The target is a Barstar family protein from Hymenobacter: MVVVIDARQITDHVSFHTVFAQAFGFPEFYGKNMEAWIDCMSYLDQSTARMTTVHCEAGSAVTLRLDYAADFLERLPMIFQDLIECSAFVNWRRAVNNMPGILILAYHN

We start from this antibody Fv, its heavy chain (HC) and light chain (LC) each numbered sequentially: VH: EVQLQESGPGLVKPSQSLSLTCTVTGYSITSEGYWNWLRQLPGNKLEWMGYIDDDGDTKYNPSLKRRISITRDTSKNQFFLQLNSVTTEDTATYYCARITLGYYYRKAYWGQGTSVTVSS VL: DIQMTQTTSSLSASLGDRVTISCRASQDIFKYLNWYQQKPDGTVKLLIYYASKLQSGVPSRFSGSGSGTDYSLTISNLDQDDIATYFCQQSLRFPRTFGGGTKLEIK

In silico complex, binder last:
Amino acid sequence: MVVVIDARQITDHVSFHTVFAQAFGFPEFYGKNMEAWIDCMSYLDQSTARMTTVHCEAGSAVTLRLDYAADFLERLPMIFQDLIECSAFVNWRRAVNNMPGILILAYHN
Amino acid sequence: EVQLQESGPGLVKPSQSLSLTCTVTGYSITSEGYWNWLRQLPGNKLEWMGYIDDDGDTKYNPSLKRRISITRDTSKNQFFLQLNSVTTEDTATYYCARITLGYYYRKAYWGQGTSVTVSS
Amino acid sequence: DIQMTQTTSSLSASLGDRVTISCRASQDIFKYLNWYQQKPDGTVKLLIYYASKLQSGVPSRFSGSGSGTDYSLTISNLDQDDIATYFCQQSLRFPRTFGGGTKLEIK
Repeated sequence: MVVVIDARQITDHVSFHTVFAQAFGFPEFYGKNMEAWIDCMSYLDQSTARMTTVHCEAGSAVTLRLDYAADFLERLPMIFQDLIECSAFVNWRRAVNNMPGILILAYHN
Repeated sequence: EVQLQESGPGLVKPSQSLSLTCTVTGYSITSEGYWNWLRQLPGNKLEWMGYIDDDGDTKYNPSLKRRISITRDTSKNQFFLQLNSVTTEDTATYYCARITLGYYYRKAYWGQGTSVTVSS
Repeated sequence: DIQMTQTTSSLSASLGDRVTISCRASQDIFKYLNWYQQKPDGTVKLLIYYASKLQSGVPSRFSGSGSGTDYSLTISNLDQDDIATYFCQQSLRFPRTFGGGTKLEIK
């Protein structure tokens, strides 16, 4: 399963969270911080969790395709780093509990 | 509001199996959550024993893995603990609990606990 | 397994006091730390999750803090209803593990 993020829509921390909340259907009470983002993204293969409206099949992963990724990195290096580190943290937290990784980052310019 | 109630025998002989039932009202055990068994041993020692999740998948504490089984009956909205080959060290208060998924959006609901003594 | 240590097993304080209960993890738990209250009748409630987030319905005089391996629960303006044993619990990895508890008494 592939979810496409147009990184040109990300201009600050607020827009980062808005773009992801729309792309994955985060709940209205979404806290707009990376801790909440980690929680939402950790359960994409669990439709009963109700942390997203976009789900993959159990045991599958989501490819997060970042369009205009080089531009994103140049403009917002700290937000780009947060995305990488928190995506890795999602997969690591699942691995420590013998669950498969859920996020694959793909960059497209 | 979800309510959980433990039930089962309060006395079990060594080498036998301990069987407990958690009866859940106000929420379906096939809805979101981890459906846990925990126990409190003497000296305030709380131990997570395992869960069955809303999909019916189980996870057990490695310290109990050879002896523990958690199952459910979705038609009765109940889940069960079986602990085999008990010893006096299994004397504890046993709790069932629903823990929501996630860590940032967490809720927890515990039963009142049931005392089990393992003695000849 | 991640060991959780509460070095203070019991604590006496007066009504209106401010008390702090400490908890240490054997490794970094990234704030995946919960605080539970167990009343004398055995009733257990979640007070704090993610180290500092207050569960719905819990009075604001309870607060949690910490990061890494060191965490604490603070109870301000101590009330009679706060007589209980308080447990920390890590939720980073399975098996979930608890501290040994801190019993709070009002003198």

The structures here are computed, not measured, so every effect on binding is a prediction.

## Trial 1: LC 93

We change R to Q at LC position 93, where arginine rests against target V96. The variant shows far poorer predicted binding and has no reliable placement on the target. Glutamine is polar but neutral, so the lost charge may matter.

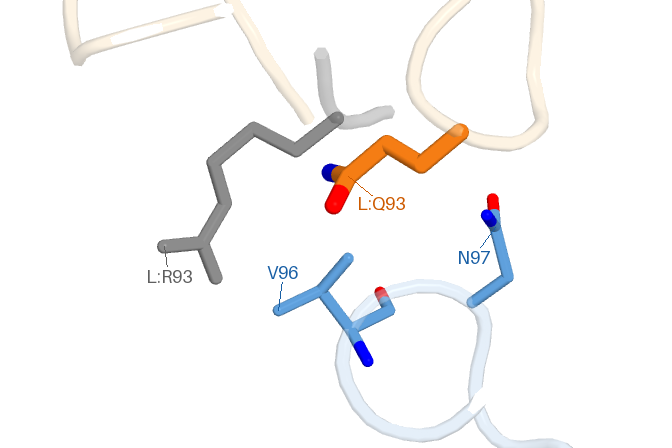
LC R to Q at position 93 near target V96 and N97, with the old side chain gray, the new orange and the target blue. Only one of the repeated predictions is pictured each time, with dashes for its possible hydrogen bonds; a bond that most other predictions lack is treated as absent in the text.

## Trial 2: HC 103

Next is Y to F at HC position 103. Tyrosine leans on target R93, and its backbone hydrogen-bonds to target D39. The binder is now predicted to bind much less readily, and its position is uncertain. Only a hydroxyl is gone, and these contacts don't explain the cost.

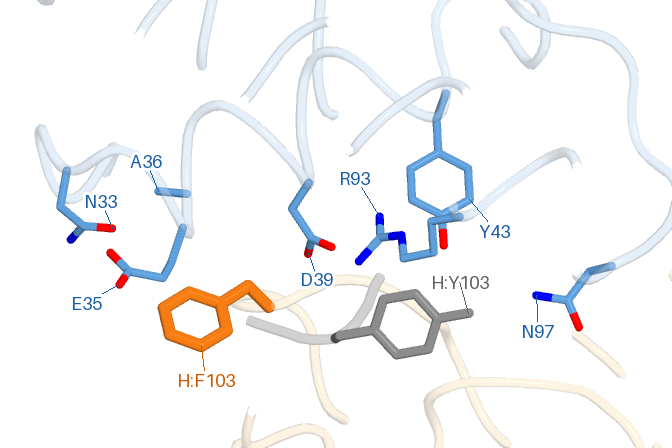
HC Y to F at position 103, overlaid on the earlier pose, near target D39, Y43 and R93.

## Trial 3: LC 32

We try Y to L at LC position 32, where tyrosine touches target F89 and R93 and hydrogen-bonds to the latter. In the model, this form performs far worse than the incumbent, our best design so far. No dependable pose emerges, plausibly because leucine offers neither a ring nor a hydroxyl.

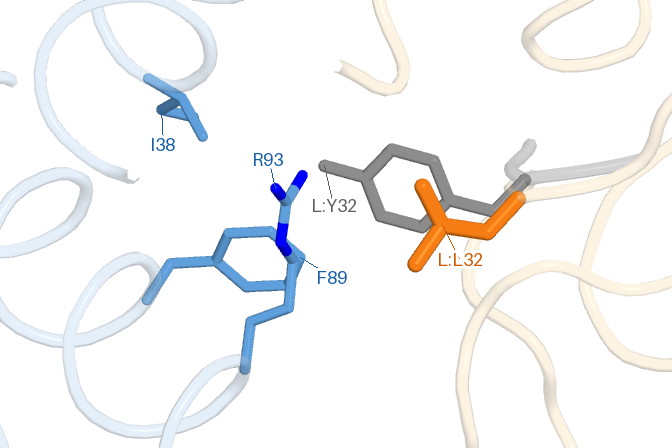
LC Y to L at position 32 near target I38, F89 and R93.

## Trial 4: HC 54

Aspartate at HC position 54 hydrogen-bonds to target T48. Changing D to N there is a large setback for predicted binding, leaving the arrangement of the complex in doubt. Asparagine has much the same shape, which points toward the missing negative charge.

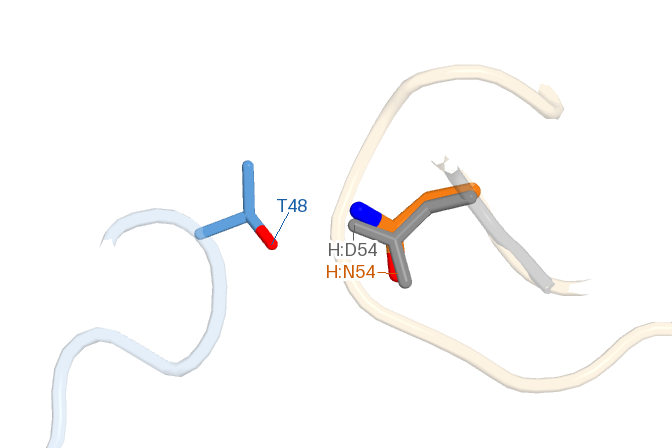
HC D to N at position 54, overlaid on the earlier pose, beside target T48.

## Trial 5: HC 105

Now take Y to F at HC position 105. Tyrosine lies against target F29 and A36 and hydrogen-bonds to the backbone of target G31. The variant shows much poorer computed binding and cannot be placed with confidence. Phenylalanine lacks the hydroxyl for that bond, a likely cause.

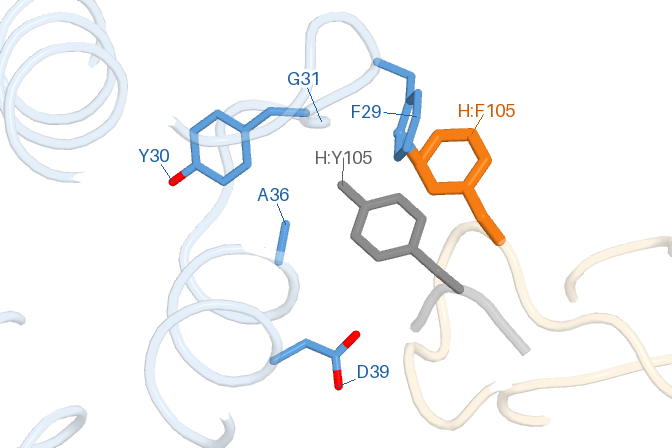
HC Y to F at position 105 near target F29, G31 and A36.

## Trial 6: LC 94

We change F to Q at LC position 94, which meets target N97 through both packing and a backbone hydrogen bond. The binder is now expected to bind far less readily, with no trustworthy pose. Perhaps flexible glutamine cannot support this loop as a ring does.

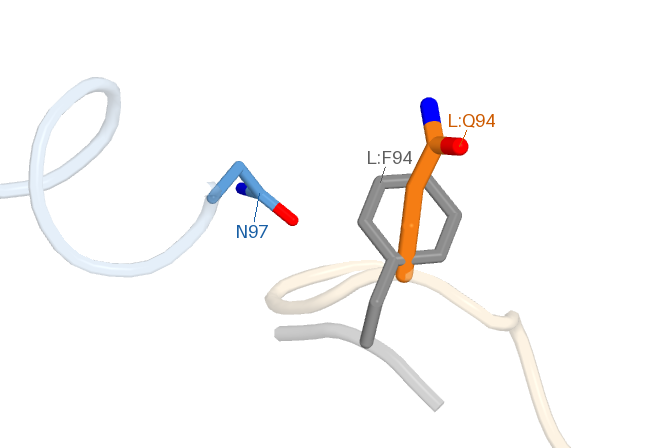
LC F to Q at position 94 beside target N97.

## Trial 7: LC 93

We return to the arginine touching target V96, with R to K at LC position 93. This form is predicted to perform better than the incumbent, and replaces it. Lysine still touches V96 and, unlike glutamine, keeps the positive charge. The contacts don't reveal why it beats arginine.

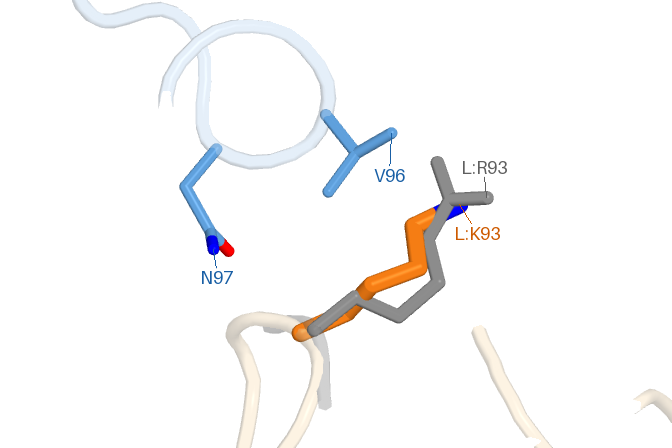
LC R to K at position 93 near target V96 and N97.

## Trial 8: HC 103

With lysine carried forward, we retry Y to F at HC position 103, where tyrosine contacts target R93 and bonds through its backbone to target D39. The mutation is a setback for predicted binding. Phenylalanine keeps those contacts and also presses against D39, but HC Y104 loses touch with target E35. The hydroxyl may help seat the neighboring residue.

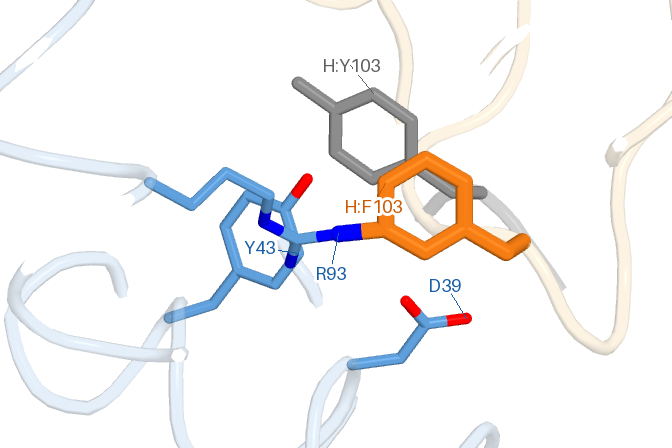
HC Y to F at position 103 near target D39, Y43 and R93.

## Trial 9: HC 104

Next is Y to R at HC position 104. Tyrosine nestles among target N33, E35, A36 and D39, hydrogen-bonding to N33 and, through its backbone, to D39. The variant shows far poorer predicted binding, and its placement is unreliable. Arginine might seem suited to the acidic neighbors, but the ring's fit probably matters more.

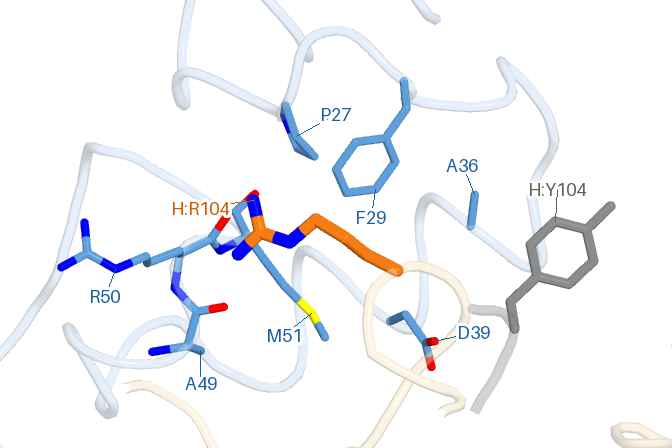
HC Y to R at position 104, overlaid on the earlier pose, near target F29, A36 and D39.

## Trial 10: LC 93

We try K to N at LC position 93, where lysine touches target V96. The binder is now predicted to bind much less readily, without a convincing pose. Taken with glutamine, this suggests a preference for a long, positive side chain.

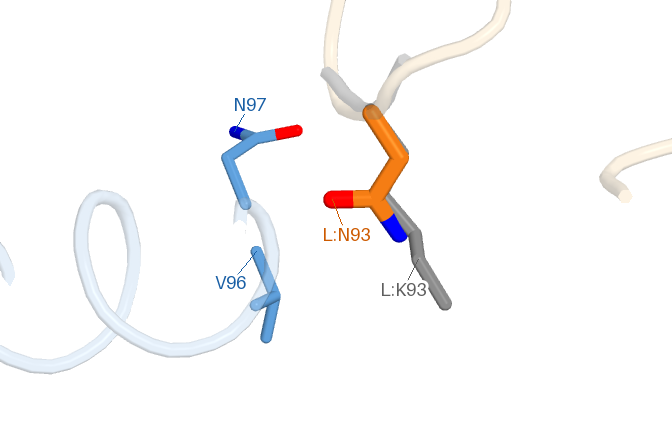
LC K to N at position 93, overlaid on the earlier pose, near target V96 and N97.

## Trial 11: LC 50

Tyrosine at LC position 50 sits against target E35, and we change Y to W. In the model, this form performs far worse than the incumbent. Its position on the target is unresolved; the larger ring may simply not fit.

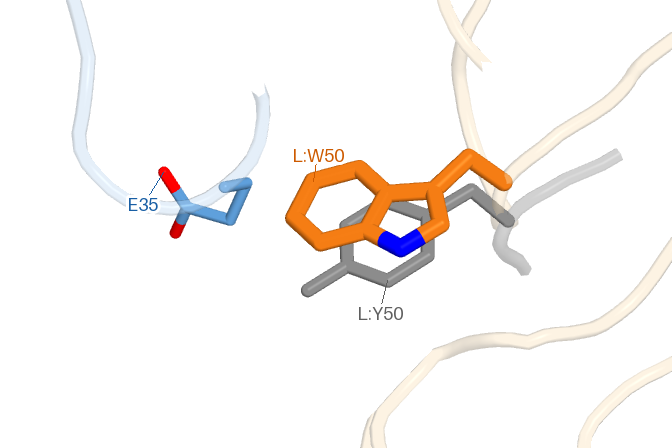
LC Y to W at position 50 beside target E35.

## Trial 12: LC 30

Phenylalanine at LC position 30 lies against the aromatic target residues F89 and W92. Changing F to W is a large setback for predicted binding. Tryptophan touches the same partners, so the contacts don't explain the drop, though its bulk may strain the fit.

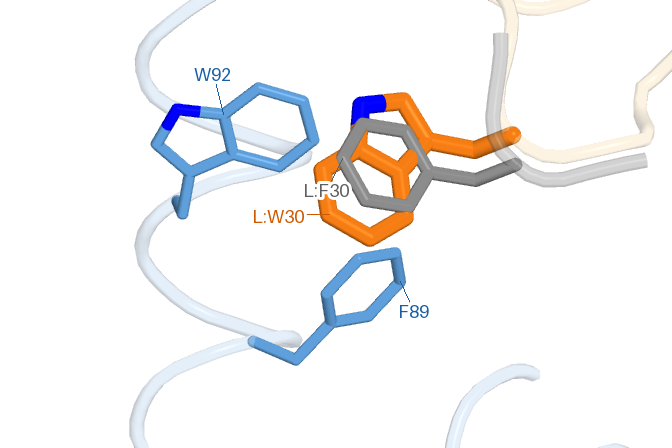
LC F to W at position 30 near target F89 and W92.

## Trial 13: HC 102

Now consider G to P at HC position 102, where glycine's backbone hydrogen-bonds to target Y43. The variant shows better predicted binding and becomes the incumbent. Proline gives up that bond but touches target M51, as HC Y105 now does too. Added nonpolar contact and a stiffer CDR-H3 loop may outweigh the loss.

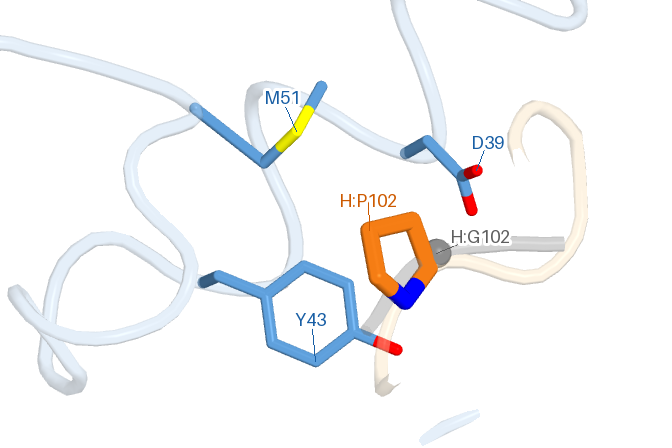
HC G to P at position 102 near target D39, Y43 and M51.

## Trial 14: LC 94

Carrying both lysine and proline, we change F to L at LC position 94, whose backbone hydrogen-bonds to target N97. The binder is now expected to bind far less readily. The bond survives, but HC L101 loses contact with target Q46, and HC Y104 no longer packs against target N33. Since glutamine also fares poorly, the ring may help orient the whole binder.

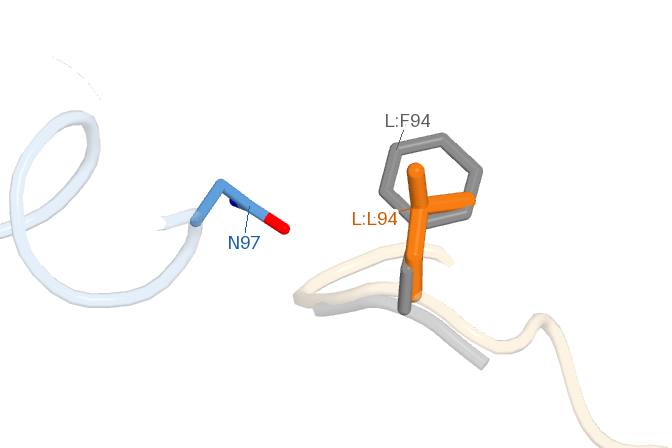
LC F to L at position 94 beside target N97.

## Trial 15: HC 105

We revisit Y to F at HC position 105. Tyrosine now touches target F29, A36 and M51, and still bonds to the backbone of target G31. This form is predicted to perform worse than the incumbent. The ring keeps its packing while the hydrogen bond disappears, again implicating the hydroxyl.

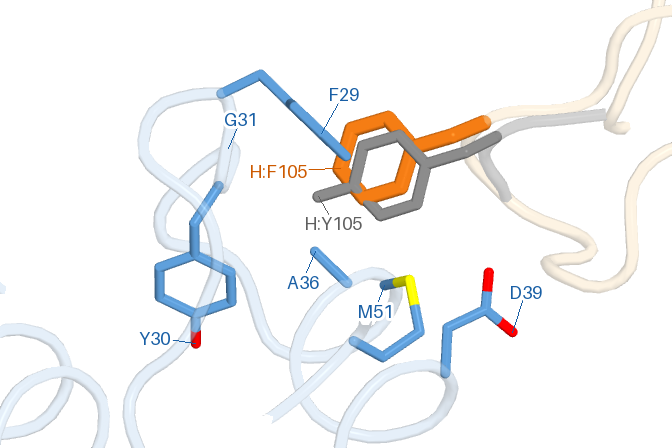
HC Y to F at position 105 near target F29, G31, A36 and M51.

## Trial 16: HC 54

We repeat D to N at HC position 54, where aspartate both touches and hydrogen-bonds to target T48. The mutation is a large setback for predicted binding. Asparagine keeps both interactions. Elsewhere, HC E32 reaches target R50, LC K93 regains a lapsed contact with target V96, and HC Y34 bonds to target Q46 as HC L101 leaves it. These shifts don't explain the drop; charge remains the suspect.

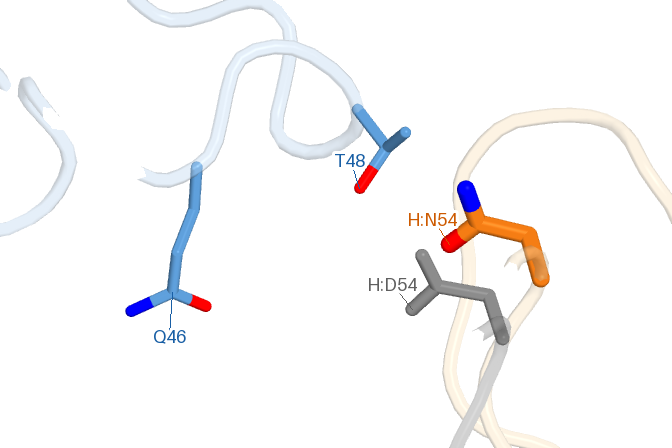
HC D to N at position 54 near target Q46 and T48.

## Trial 17: LC 92

We change L to Q at LC position 92. Leucine rests on target W92, and its backbone hydrogen-bonds to target N97. The variant shows much poorer computed binding. Glutamine keeps the backbone bond but trades W92 for a hydrogen bond to target R93. The backbone of LC S91 also bonds to that arginine, and LC K93 touches target V96. Meanwhile HC E32, L101 and Y104 lose packing against target T48, Q46 and N33, respectively. The new bonds apparently cannot repay the lost packing.

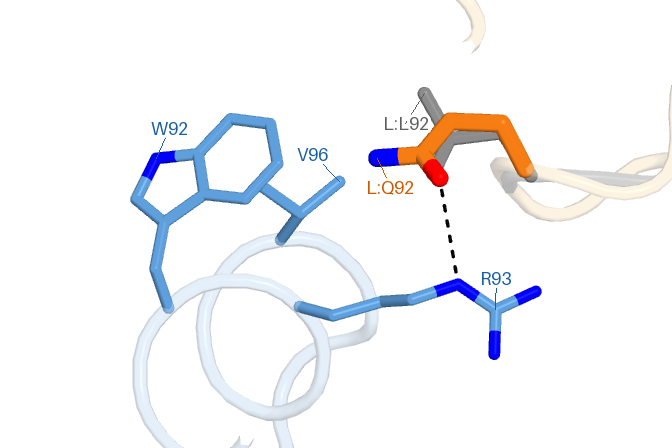
LC L to Q at position 92 near target W92, R93 and V96.

## What this target wants

The best design combines R to K at LC position 93 with G to P at HC position 102. It is predicted to bind far better than the start, with a confidently modeled interface.

Its sequence is: VH: EVQLQESGPGLVKPSQSLSLTCTVTGYSITSEGYWNWLRQLPGNKLEWMGYIDDDGDTKYNPSLKRRISITRDTSKNQFFLQLNSVTTEDTATYYCARITLPYYYRKAYWGQGTSVTVSS VL: DIQMTQTTSSLSASLGDRVTISCRASQDIFKYLNWYQQKPDGTVKLLIYYASKLQSGVPSRFSGSGSGTDYSLTISNLDQDDIATYFCQQSLKFPRTFGGGTKLEIK

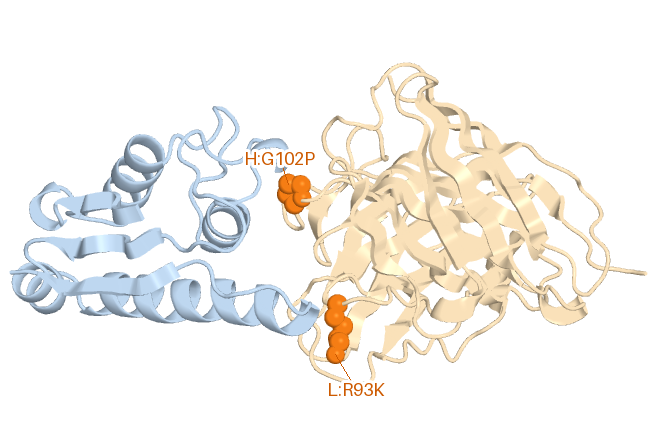
The final complex, with the target pale blue, the binder pale orange and the changed side chains as orange spheres.

On the HC, the predictions favor proline at 102 against target M51, followed by tyrosines at 103, 104 and 105. These cover target F29, N33, E35, A36 and R93, with hydrogen bonds to G31, N33 and D39. They also favor aspartate at HC 54, beside target T48.

On the LC, they favor F30, Y32 and L92 against the target's aromatic F89 and W92, with Y32 also bonding to target R93. They prefer tyrosine at 50 beside target E35, phenylalanine at 94 by target N97, and a positive residue at 93, ideally lysine, although it makes no direct contact in the final model.

They disfavor stripping the hydroxyl from HC 103 or 105, neutralizing HC 54 or LC 93, enlarging LC 30 or 50 to tryptophan, and making LC 92 polar. Nonaromatic replacements at HC 104, LC 32 and LC 94 also fare poorly. Even a mutation that keeps its local contacts can weaken predicted binding, so judge each by the whole interface.